# A nanobody against riboflavin kinase

The target is riboflavin kinase from Bacteria candidate phyla.

Target sequence: MLYNISGKVIKGDGYGRKIGFPTVNLARDFSKEKEFPPDGVYAGTALLDSVEYRAGIVIGPLDKVEAHLIGYAGDAYGKEVTLQIKKFIRDYKKFNTEQELIIQIKKDMELC

Starting nanobody, with residues numbered sequentially along the chain: EVQLVESGGGLVQAGGSLRLSCVASGIILSDFVTAWYRQPPGNERDWVATINIYGTYYADSVKGRFTVSRDNAKNTLYLQMNSLEPEDTATYYCWDILRNIWGQGTLVTVSS

Co-folded model of the target and the binder:
């Protein structure tokens, strides 16, 4: 199922950079909730500064909308990003260790 | 048997430069996630920089001054540190995140 989410990149906690998978973070717009995807991990694309990137996208609890833009290493804070969500990968899951998280992210990225 | 060994630390005046090396032995250094951390005297370890196959990432406090790179032929990770400030004084460690292996550290002291 296809979803389309646009928004301004907000400041995240910076954790992704530390483990080598930085994310852009978008504010969740509850006024547009009818078209919002269920919680989960998805494959899709992100449009940023007129460049399209393959992306892993997380829709999670506490209004989380995060995307890892493959090949992008810049700072997107305050910029507009458009996400196209194209394919469901898996349900959202919490991990007990960074190693378990990174192993799962590696698997997720193979599907993007 | 698997080891990471940092070197290149020392005493340098503020505004100076140093290049740290982290040599891996017992394994071939992966294109996967490797990081530099530092521990200032009497403080906790702080994240400095991370490198993986997608790019390089930096803590805000070092961005524009430090550069991480890798030489696969020498099985070595580098941290080039420019415009050093006294607050950069710390023991610097490299970390293979997936294998959860740390080096022994190399001390950098920046004097005014």
């Amino acid at each position: 199922m296809l979803y389309n989410i646009s928004g301004k990149v907000i400041k995240g906690d910076g954790y992704g950079r530390k483990i080598g998978f930085p994310t852009v973070n978008l504010a969740r717009d509850f006024s547009k909730e009818k078209e919002f995807p269920p919680d989960g991990v998805y494959a899709g694309t992100a449009l940023l500064d007129s460049v399209e990137y393959r992306a892993g996208i997380v829709i999670g609890p506490l209004d989380k909308v995060e995307a890892h833009l493959i090949g992008y290493a810049g700072d997107a804070y305050g910029k507009e990003v458009t996400l196209q969500i194209k394919k469901f990968i898996r349900d959202y899951k919490k991990f007990n260790t960074e190693q378990e998280l990174i192993i799962q992210i590696k698997k997720d990225m193979e599907l993007c | 048997e698997v080891q990471l060994v940092e070197s290149g630390g020392g005493l340098v005046q503020a505004g100076g430069s140093l290049r740290l090396s982290c040599v891996a032995s017992g394994i071939i250094l992966s294109d996967f996630v490797t990081a530099w951390y530092r521990q200032p005297p009497g403080n906790e370890r702080d994240w400095v920089a991370t490198i993986n196959i997608y790019g390089t990432y930096y803590a805000d406090s070092v961005k524009g001054r430090f550069t991480v790179s890798r030489d696969n032929a020498k099985n070595t990770l580098y941290l080039q540190m420019n415009s050093l400030e006294p607050e950069d004084t710390a023991t610097y460690y490299c970390w293979d995140i997936l294998r959860n292996i740390w080096g022994q550290g190399t001390l950098v002291t920046v004097s005014s």

Every structure and binding outcome here comes from prediction, and none has been measured.

## The nanobody's CDR loops

What happens when I28K + I97Y puts a lysine in CDR1 and a tyrosine in CDR3? The variant ranks far lower than the starting design, which remains the running best. In that design, the binder's Ile28 has no lasting contact with the target, while its Ile97 rests against the target's Ile102 and makes a backbone hydrogen bond to Gln99 in the same helix. The variant cannot be placed reliably on the target, so there are no new contacts to compare, and this pair alone cannot show which replacement is responsible.

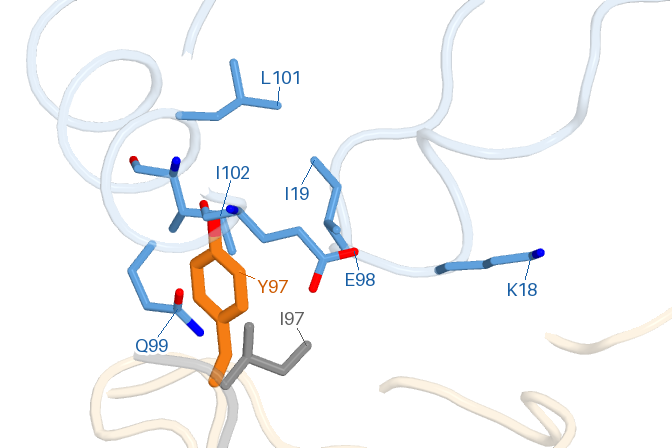
I97Y laid onto the earlier design's pose, with the old side chain in gray, the new one in orange and target residues, including Ile19, Gln99 and Ile102, in blue. Throughout, dashed lines are the polar contacts of just the one model drawn; the text counts only contacts that most of the models share.

How does Y57R, an arginine for a tyrosine in CDR2, fare? Predicted binding is sharply reduced, and the replacement is dropped. The binder's Tyr57 lies against the target's Arg17, Gly20, Pro22 and Ala73, whereas with arginine the model finds no dependable binding position. A broad, flat ring probably suits this surface of small residues and proline better than a flexible, charged chain does.

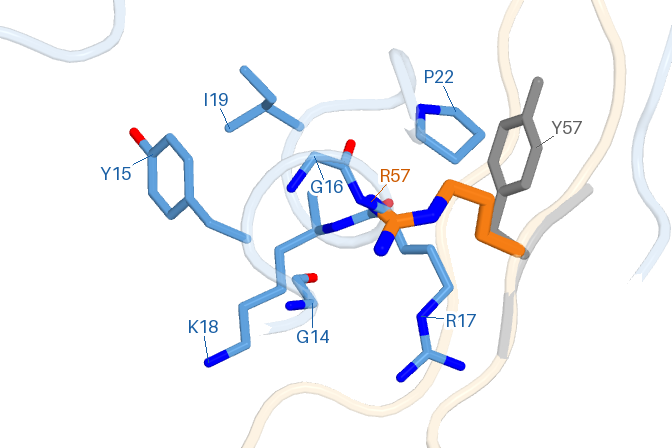
Y57R laid onto the earlier design's pose, near the target's Arg17, Lys18 and Pro22.

## Around the target's Ile19 and Phe21

What comes of V33G + I53N, which removes a side chain from CDR1 and makes one in CDR2 polar? Predicted binding is improved, and this variant becomes the running best. The binder's Val33 sits against the target's Ile19, a contact that Gly33 gives up, and position 53 stays clear of the target as either isoleucine or asparagine.

The gains appear elsewhere. The binder's Phe32 now meets the target's Phe21 and Ile102, and its Trp95 reaches Ile19, although its Leu98 leaves Ile102. Removing the valine may let these aromatic side chains settle closer, but the pair does not separate the effects of the two replacements.

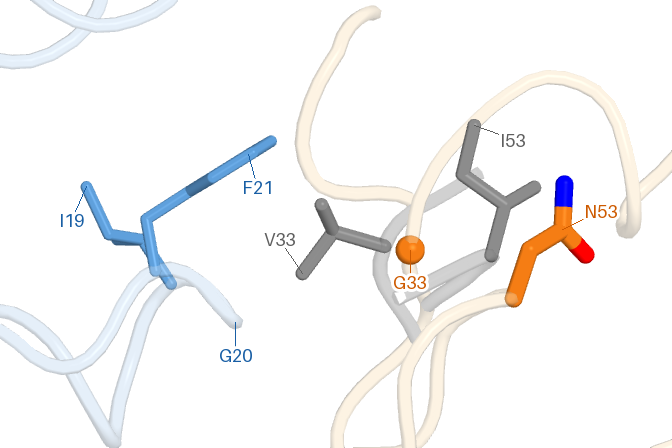
V33G + I53N, shown with the target's Ile19, Gly20 and Phe21.

And if G33V restores the valine while Asn53 stays? This variant ranks far lower, so the running best keeps Gly33. The valine only grazes the target's Ile19, Gly20 and Phe21, and the binder's Trp95 and Ile97 both lose hold of Ile19. In this setting the glycine matters, perhaps because valine displaces better hydrophobic contacts than it supplies. The result also suggests that Asn53 alone does not account for the previous gain.

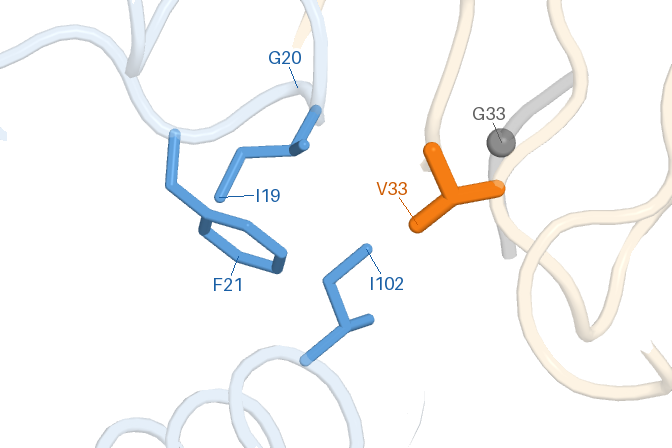
G33V beside the target's Ile19, Gly20, Phe21 and Ile102.

## CDR3 and the target's Gln99 helix

What does L98Q, a polar replacement of similar size in CDR3, do? It reduces predicted binding by a wide margin and is set aside. In the running best, the binder's Leu98 makes a backbone hydrogen bond to the target's Gln99 and leans on Ile103 and Lys106. Gln98 keeps the hydrogen bond but loses the side-chain contacts. An isoleucine and the long carbon stem of a lysine offer a greasy surface, which likely favors leucine over an amide.

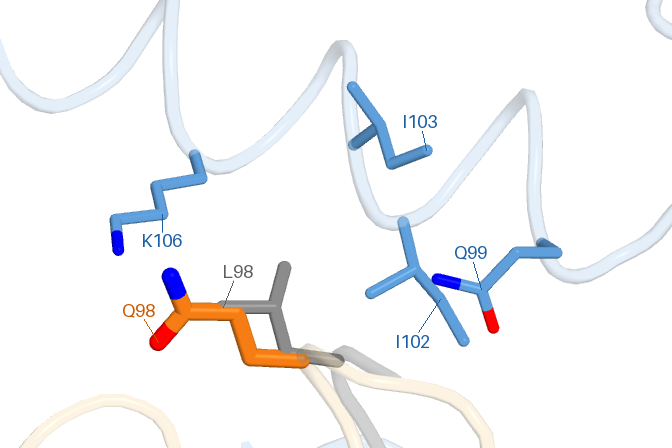
L98Q with the target's Gln99, Ile102, Ile103 and Lys106.

How does the design respond to N100T, two residues further along CDR3? The variant ranks lower, and Asn100 stays. Asparagine and threonine both touch the target's Gln99, but with threonine the binder's Ile97 loses its backbone hydrogen bond to that residue. Threonine branches close to the backbone and may nudge the loop into a less favorable shape.

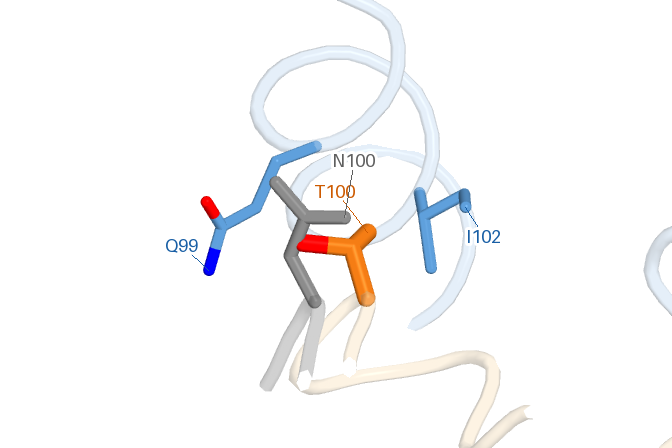
N100T next to the target's Gln99 and Ile102.

What about Y57Q + N100Y, which takes a tyrosine out of CDR2 and adds one to CDR3? Predicted binding is greatly reduced, and neither replacement is kept. In the running best, the binder's Tyr57 covers the target's Arg17, Gly20 and Pro22, and its Asn100 touches Gln99. The variant yields no trustworthy arrangement of the two proteins. Losing the ring at 57 is a plausible cause, given the arginine result, though a bulky Tyr100 could also contribute.

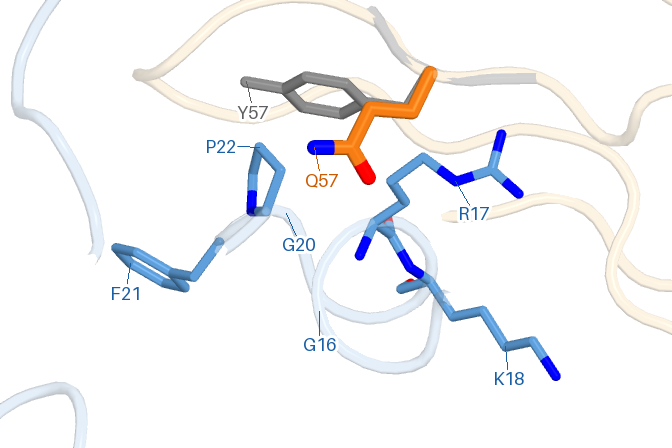
Y57Q laid onto the earlier design's pose, near the target's Arg17, Gly20 and Pro22.

## CDR1 and CDR2 along the target's loops

What follows when F32Y adds a hydroxyl to a CDR1 ring? The variant ranks lower, leaving Phe32 in place. Like the phenylalanine, the binder's Tyr32 nestles against the target's Phe21, Ile102 and Lys106, and it adds a hydrogen bond to the backbone of Ile19. The contacts alone do not explain the drop. One possibility is that the new bond fails to repay the cost of stripping water from a hydroxyl in a largely nonpolar site.

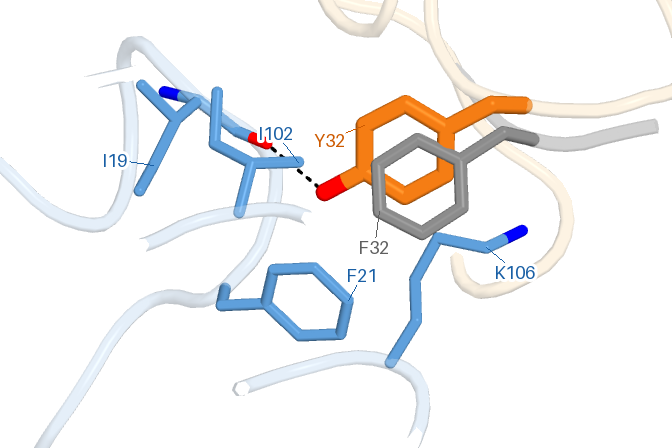
F32Y among the target's Ile19, Phe21, Ile102 and Lys106.

What is the effect of G55V, which gives a CDR2 glycine a small branched side chain? Predicted binding is improved, and Val55 joins Gly33 and Asn53 in the running best. The binder's Gly55 has no steady partner, whereas the valine reaches the target's Gly71 and Ala73. Nearby, the binder's Tyr57 gains contact with Ala73 and a hydrogen bond to the backbone of Tyr72, and in CDR1 its Asp31 forms a backbone hydrogen bond to Lys106.

Some contacts go: the binder's Asn52 no longer presses against the target's Gly20, its Tyr54 leaves Phe21, and its Asp60 loses a salt bridge to Arg17. On balance, valine seems to cover an unused patch of the target's loop and help seat Tyr57.

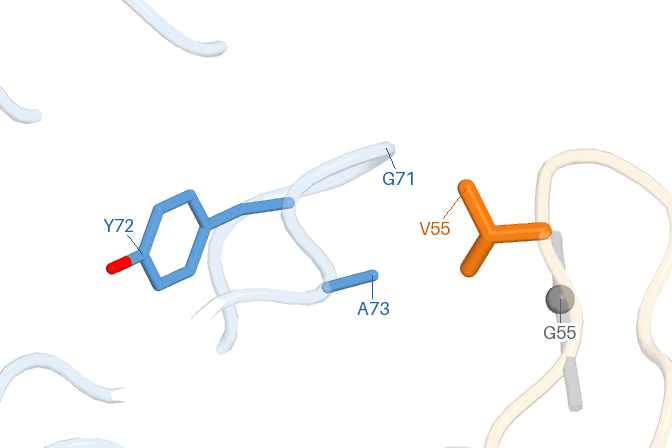
G55V alongside the target's Gly71, Tyr72 and Ala73.

Where does F32Y + W95Y, with new tyrosines in CDR1 and CDR3, leave the design? Predicted binding is essentially unchanged, so the running best stands. The binder's Phe32 touches the target's Phe21, Ile102, Ile105 and Lys106; Tyr32 retains only Ile102 and again hydrogen bonds to the backbone of Ile19. The binder's Tyr95 lacks the tryptophan's contact with Ile19, and its Tyr57 loses the bond to the target's Tyr72. Why these losses cost so little is unclear, and the two replacements may offset each other.

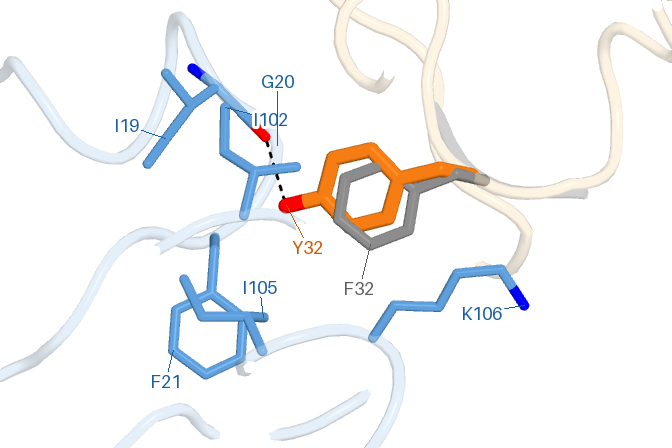
F32Y, shown with the target's Ile19, Phe21, Ile102, Ile105 and Lys106.

How does G33V fare now that Val55 is present? This variant ranks higher and becomes the running best. Where Gly33 makes no lasting contact, the binder's Val33 now sits firmly against the target's Phe21. That comes at the expense of the contact between the binder's Trp95 and Ile19, and of backbone hydrogen bonds from the binder's Asp31 to Lys106 and its Ile97 to Gln99.

The same replacement ranks far lower when position 55 is glycine. Val55 may shift the nanobody just enough for Val33 to find a proper hydrophobic partner, so a side chain's value can depend on a residue in another loop.

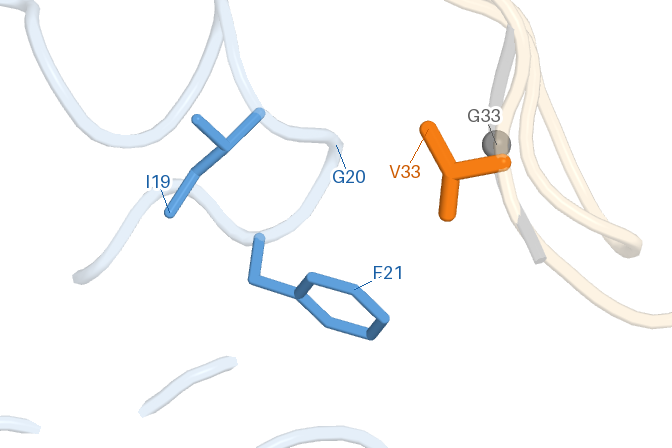
G33V near the target's Ile19, Gly20 and Phe21.

## Ile97, Leu98 and the region around Tyr57

What does I97Y do on its own? Predicted binding is strongly reduced, and Ile97 stays. The binder's isoleucine fits against the target's Ile19 and Ile102. Tyrosine keeps both contacts, touches Lys18, hydrogen bonds to that lysine's backbone and restores the backbone bond to Gln99. However, the binder's neighboring Leu98 comes away from the target's Ile103. The larger ring may push CDR3 out of its snug fit along the helix, a cost that extra hydrogen bonds apparently do not cover.

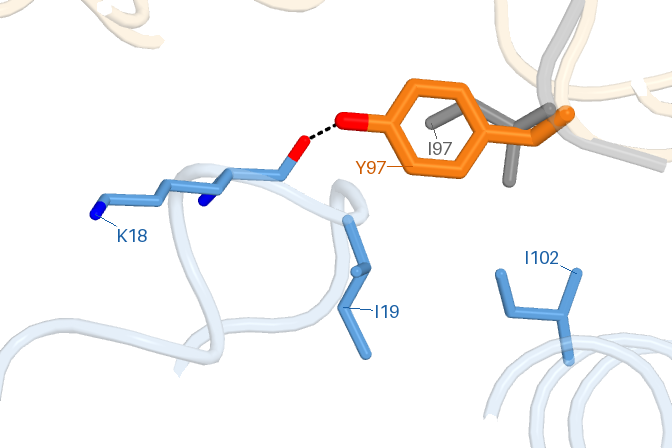
I97Y with the target's Lys18, Ile19 and Ile102.

What happens when T56A trims a CDR2 threonine to alanine? The variant ranks about level with the running best, which keeps Thr56. Either side chain merely brushes the target's Ala73, so the threonine's hydroxyl and extra methyl seem to add little to the interface.

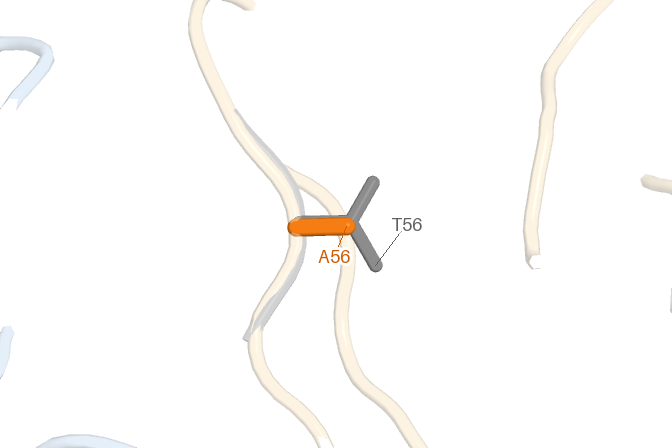
T56A, with no target residue close enough to be drawn.

What results from Y57F + I97Y, removing a hydroxyl in CDR2 and enlarging a side chain in CDR3? The variant ranks far lower and is discarded. In the running best, the binder's Tyr57 spans the target's Arg17, Gly20, Pro22 and Ala73 and hydrogen bonds to the backbone of Tyr72, while its Ile97 bridges Ile19 and Ile102. No reliable binding geometry emerges for the variant. Since I97Y is damaging by itself, this says little about whether phenylalanine could serve at 57.

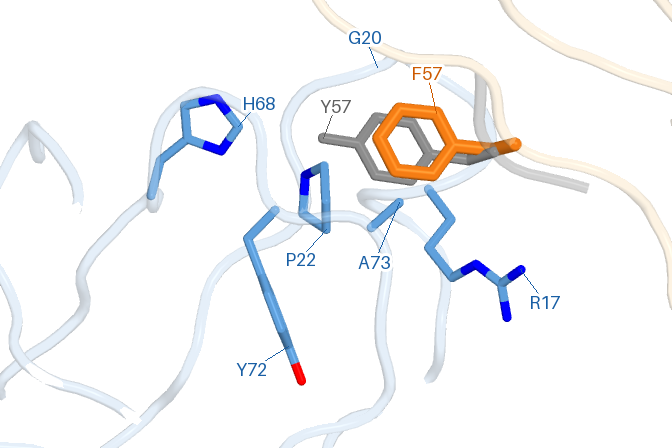
Y57F near the target's Arg17, Gly20, Pro22, Tyr72 and Ala73.

How does L98Q fare with valines at both 33 and 55? Predicted binding is reduced, less steeply than before, and Leu98 is retained. The binder's Gln98 still touches the target's Ile103 but loses the leucine's contact with Lys106 and its backbone bond to Gln99. Elsewhere, the binder's Asp31 gains a salt bridge to Lys106, its Phe32 reaches Ile105, and its Ile97 takes over the bond to Gln99. These gains may soften the loss, but in both settings the predictions prefer the nonpolar side chain.

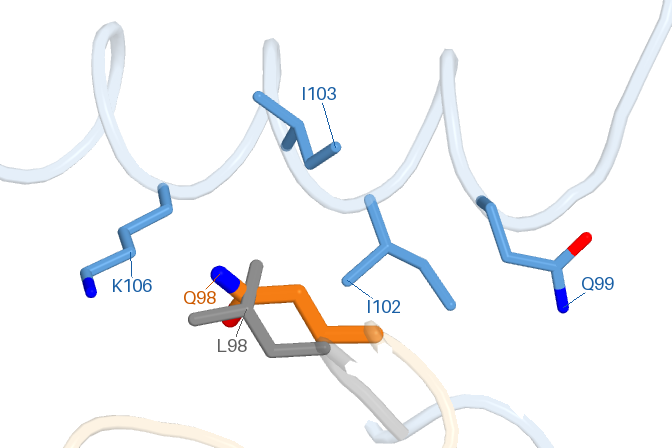
L98Q beside the target's Gln99, Ile102, Ile103 and Lys106.

And what of Y57H, which puts a smaller, more polar ring in CDR2? It ranks far lower, and the running best keeps Tyr57. With histidine, the model cannot settle on a placement for the nanobody. Histidine probably covers less of the target's Arg17, Gly20, Pro22 and Ala73 than tyrosine does, and may be too short to bond to the backbone of Tyr72. Aromatic character alone does not seem to be enough here.

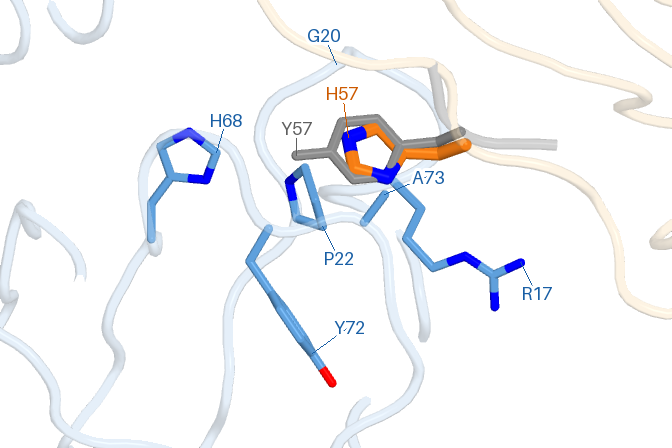
Y57H with the target's Arg17, Gly20, Pro22, Tyr72 and Ala73.

## The whole interface

The best design overall carries I53N + G55V, with position 33 back at its original valine. It ranks far higher than the starting nanobody, and its interface is predicted with confidence.

Its sequence is: EVQLVESGGGLVQAGGSLRLSCVASGIILSDFVTAWYRQPPGNERDWVATINNYVTYYADSVKGRFTVSRDNAKNTLYLQMNSLEPEDTATYYCWDILRNIWGQGTLVTVSS

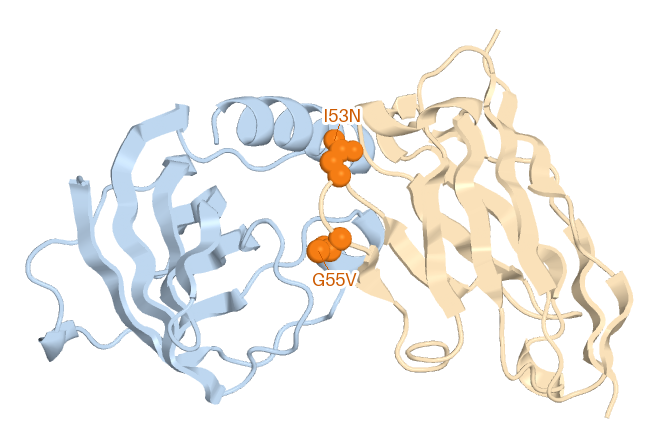
The whole complex, with the target in pale blue, the binder in pale orange and the side chains that differ from the start as orange spheres.

## What this target wants from a binder

At the target's Arg17, Gly20, Pro22 and Ala73, the predictions favor a tyrosine at binder position 57, which also hydrogen bonds to the backbone of Tyr72. Beside it they favor a small hydrophobic side chain, Val55, against the target's Gly71 and Ala73. Position 56 accepts threonine or alanine, and Asn53 has no demonstrated benefit of its own.

On the nonpolar surface formed by the target's Ile19, Phe21, Ile102, Ile103 and the stem of Lys106, they favor the binder's Phe32, Ile97 and Leu98. Val33 is preferred once Val55 is present, but glycine is preferred in the Asn53 design without it. At position 100, asparagine ranks above threonine.

Other modelled contacts come from positions that no variant probes. The binder's Trp47 lies against the target's Arg17 and Lys18, its Thr50 and Asn52 bond to the backbones of Lys18 and Gly20, and its Tyr58 backbone and Asp60 side chain hold Arg17. The binder's Tyr54 touches the target's Ile70 and hydrogen bonds to the target's Arg54.

The predictions argue against arginine or histidine at 57, tyrosine at 97, glutamine at 98 and, as a lone replacement, tyrosine at 32. Across these variants, they favor well-fitted nonpolar contacts over extra hydrogen bonds bought with a bulkier or more polar side chain.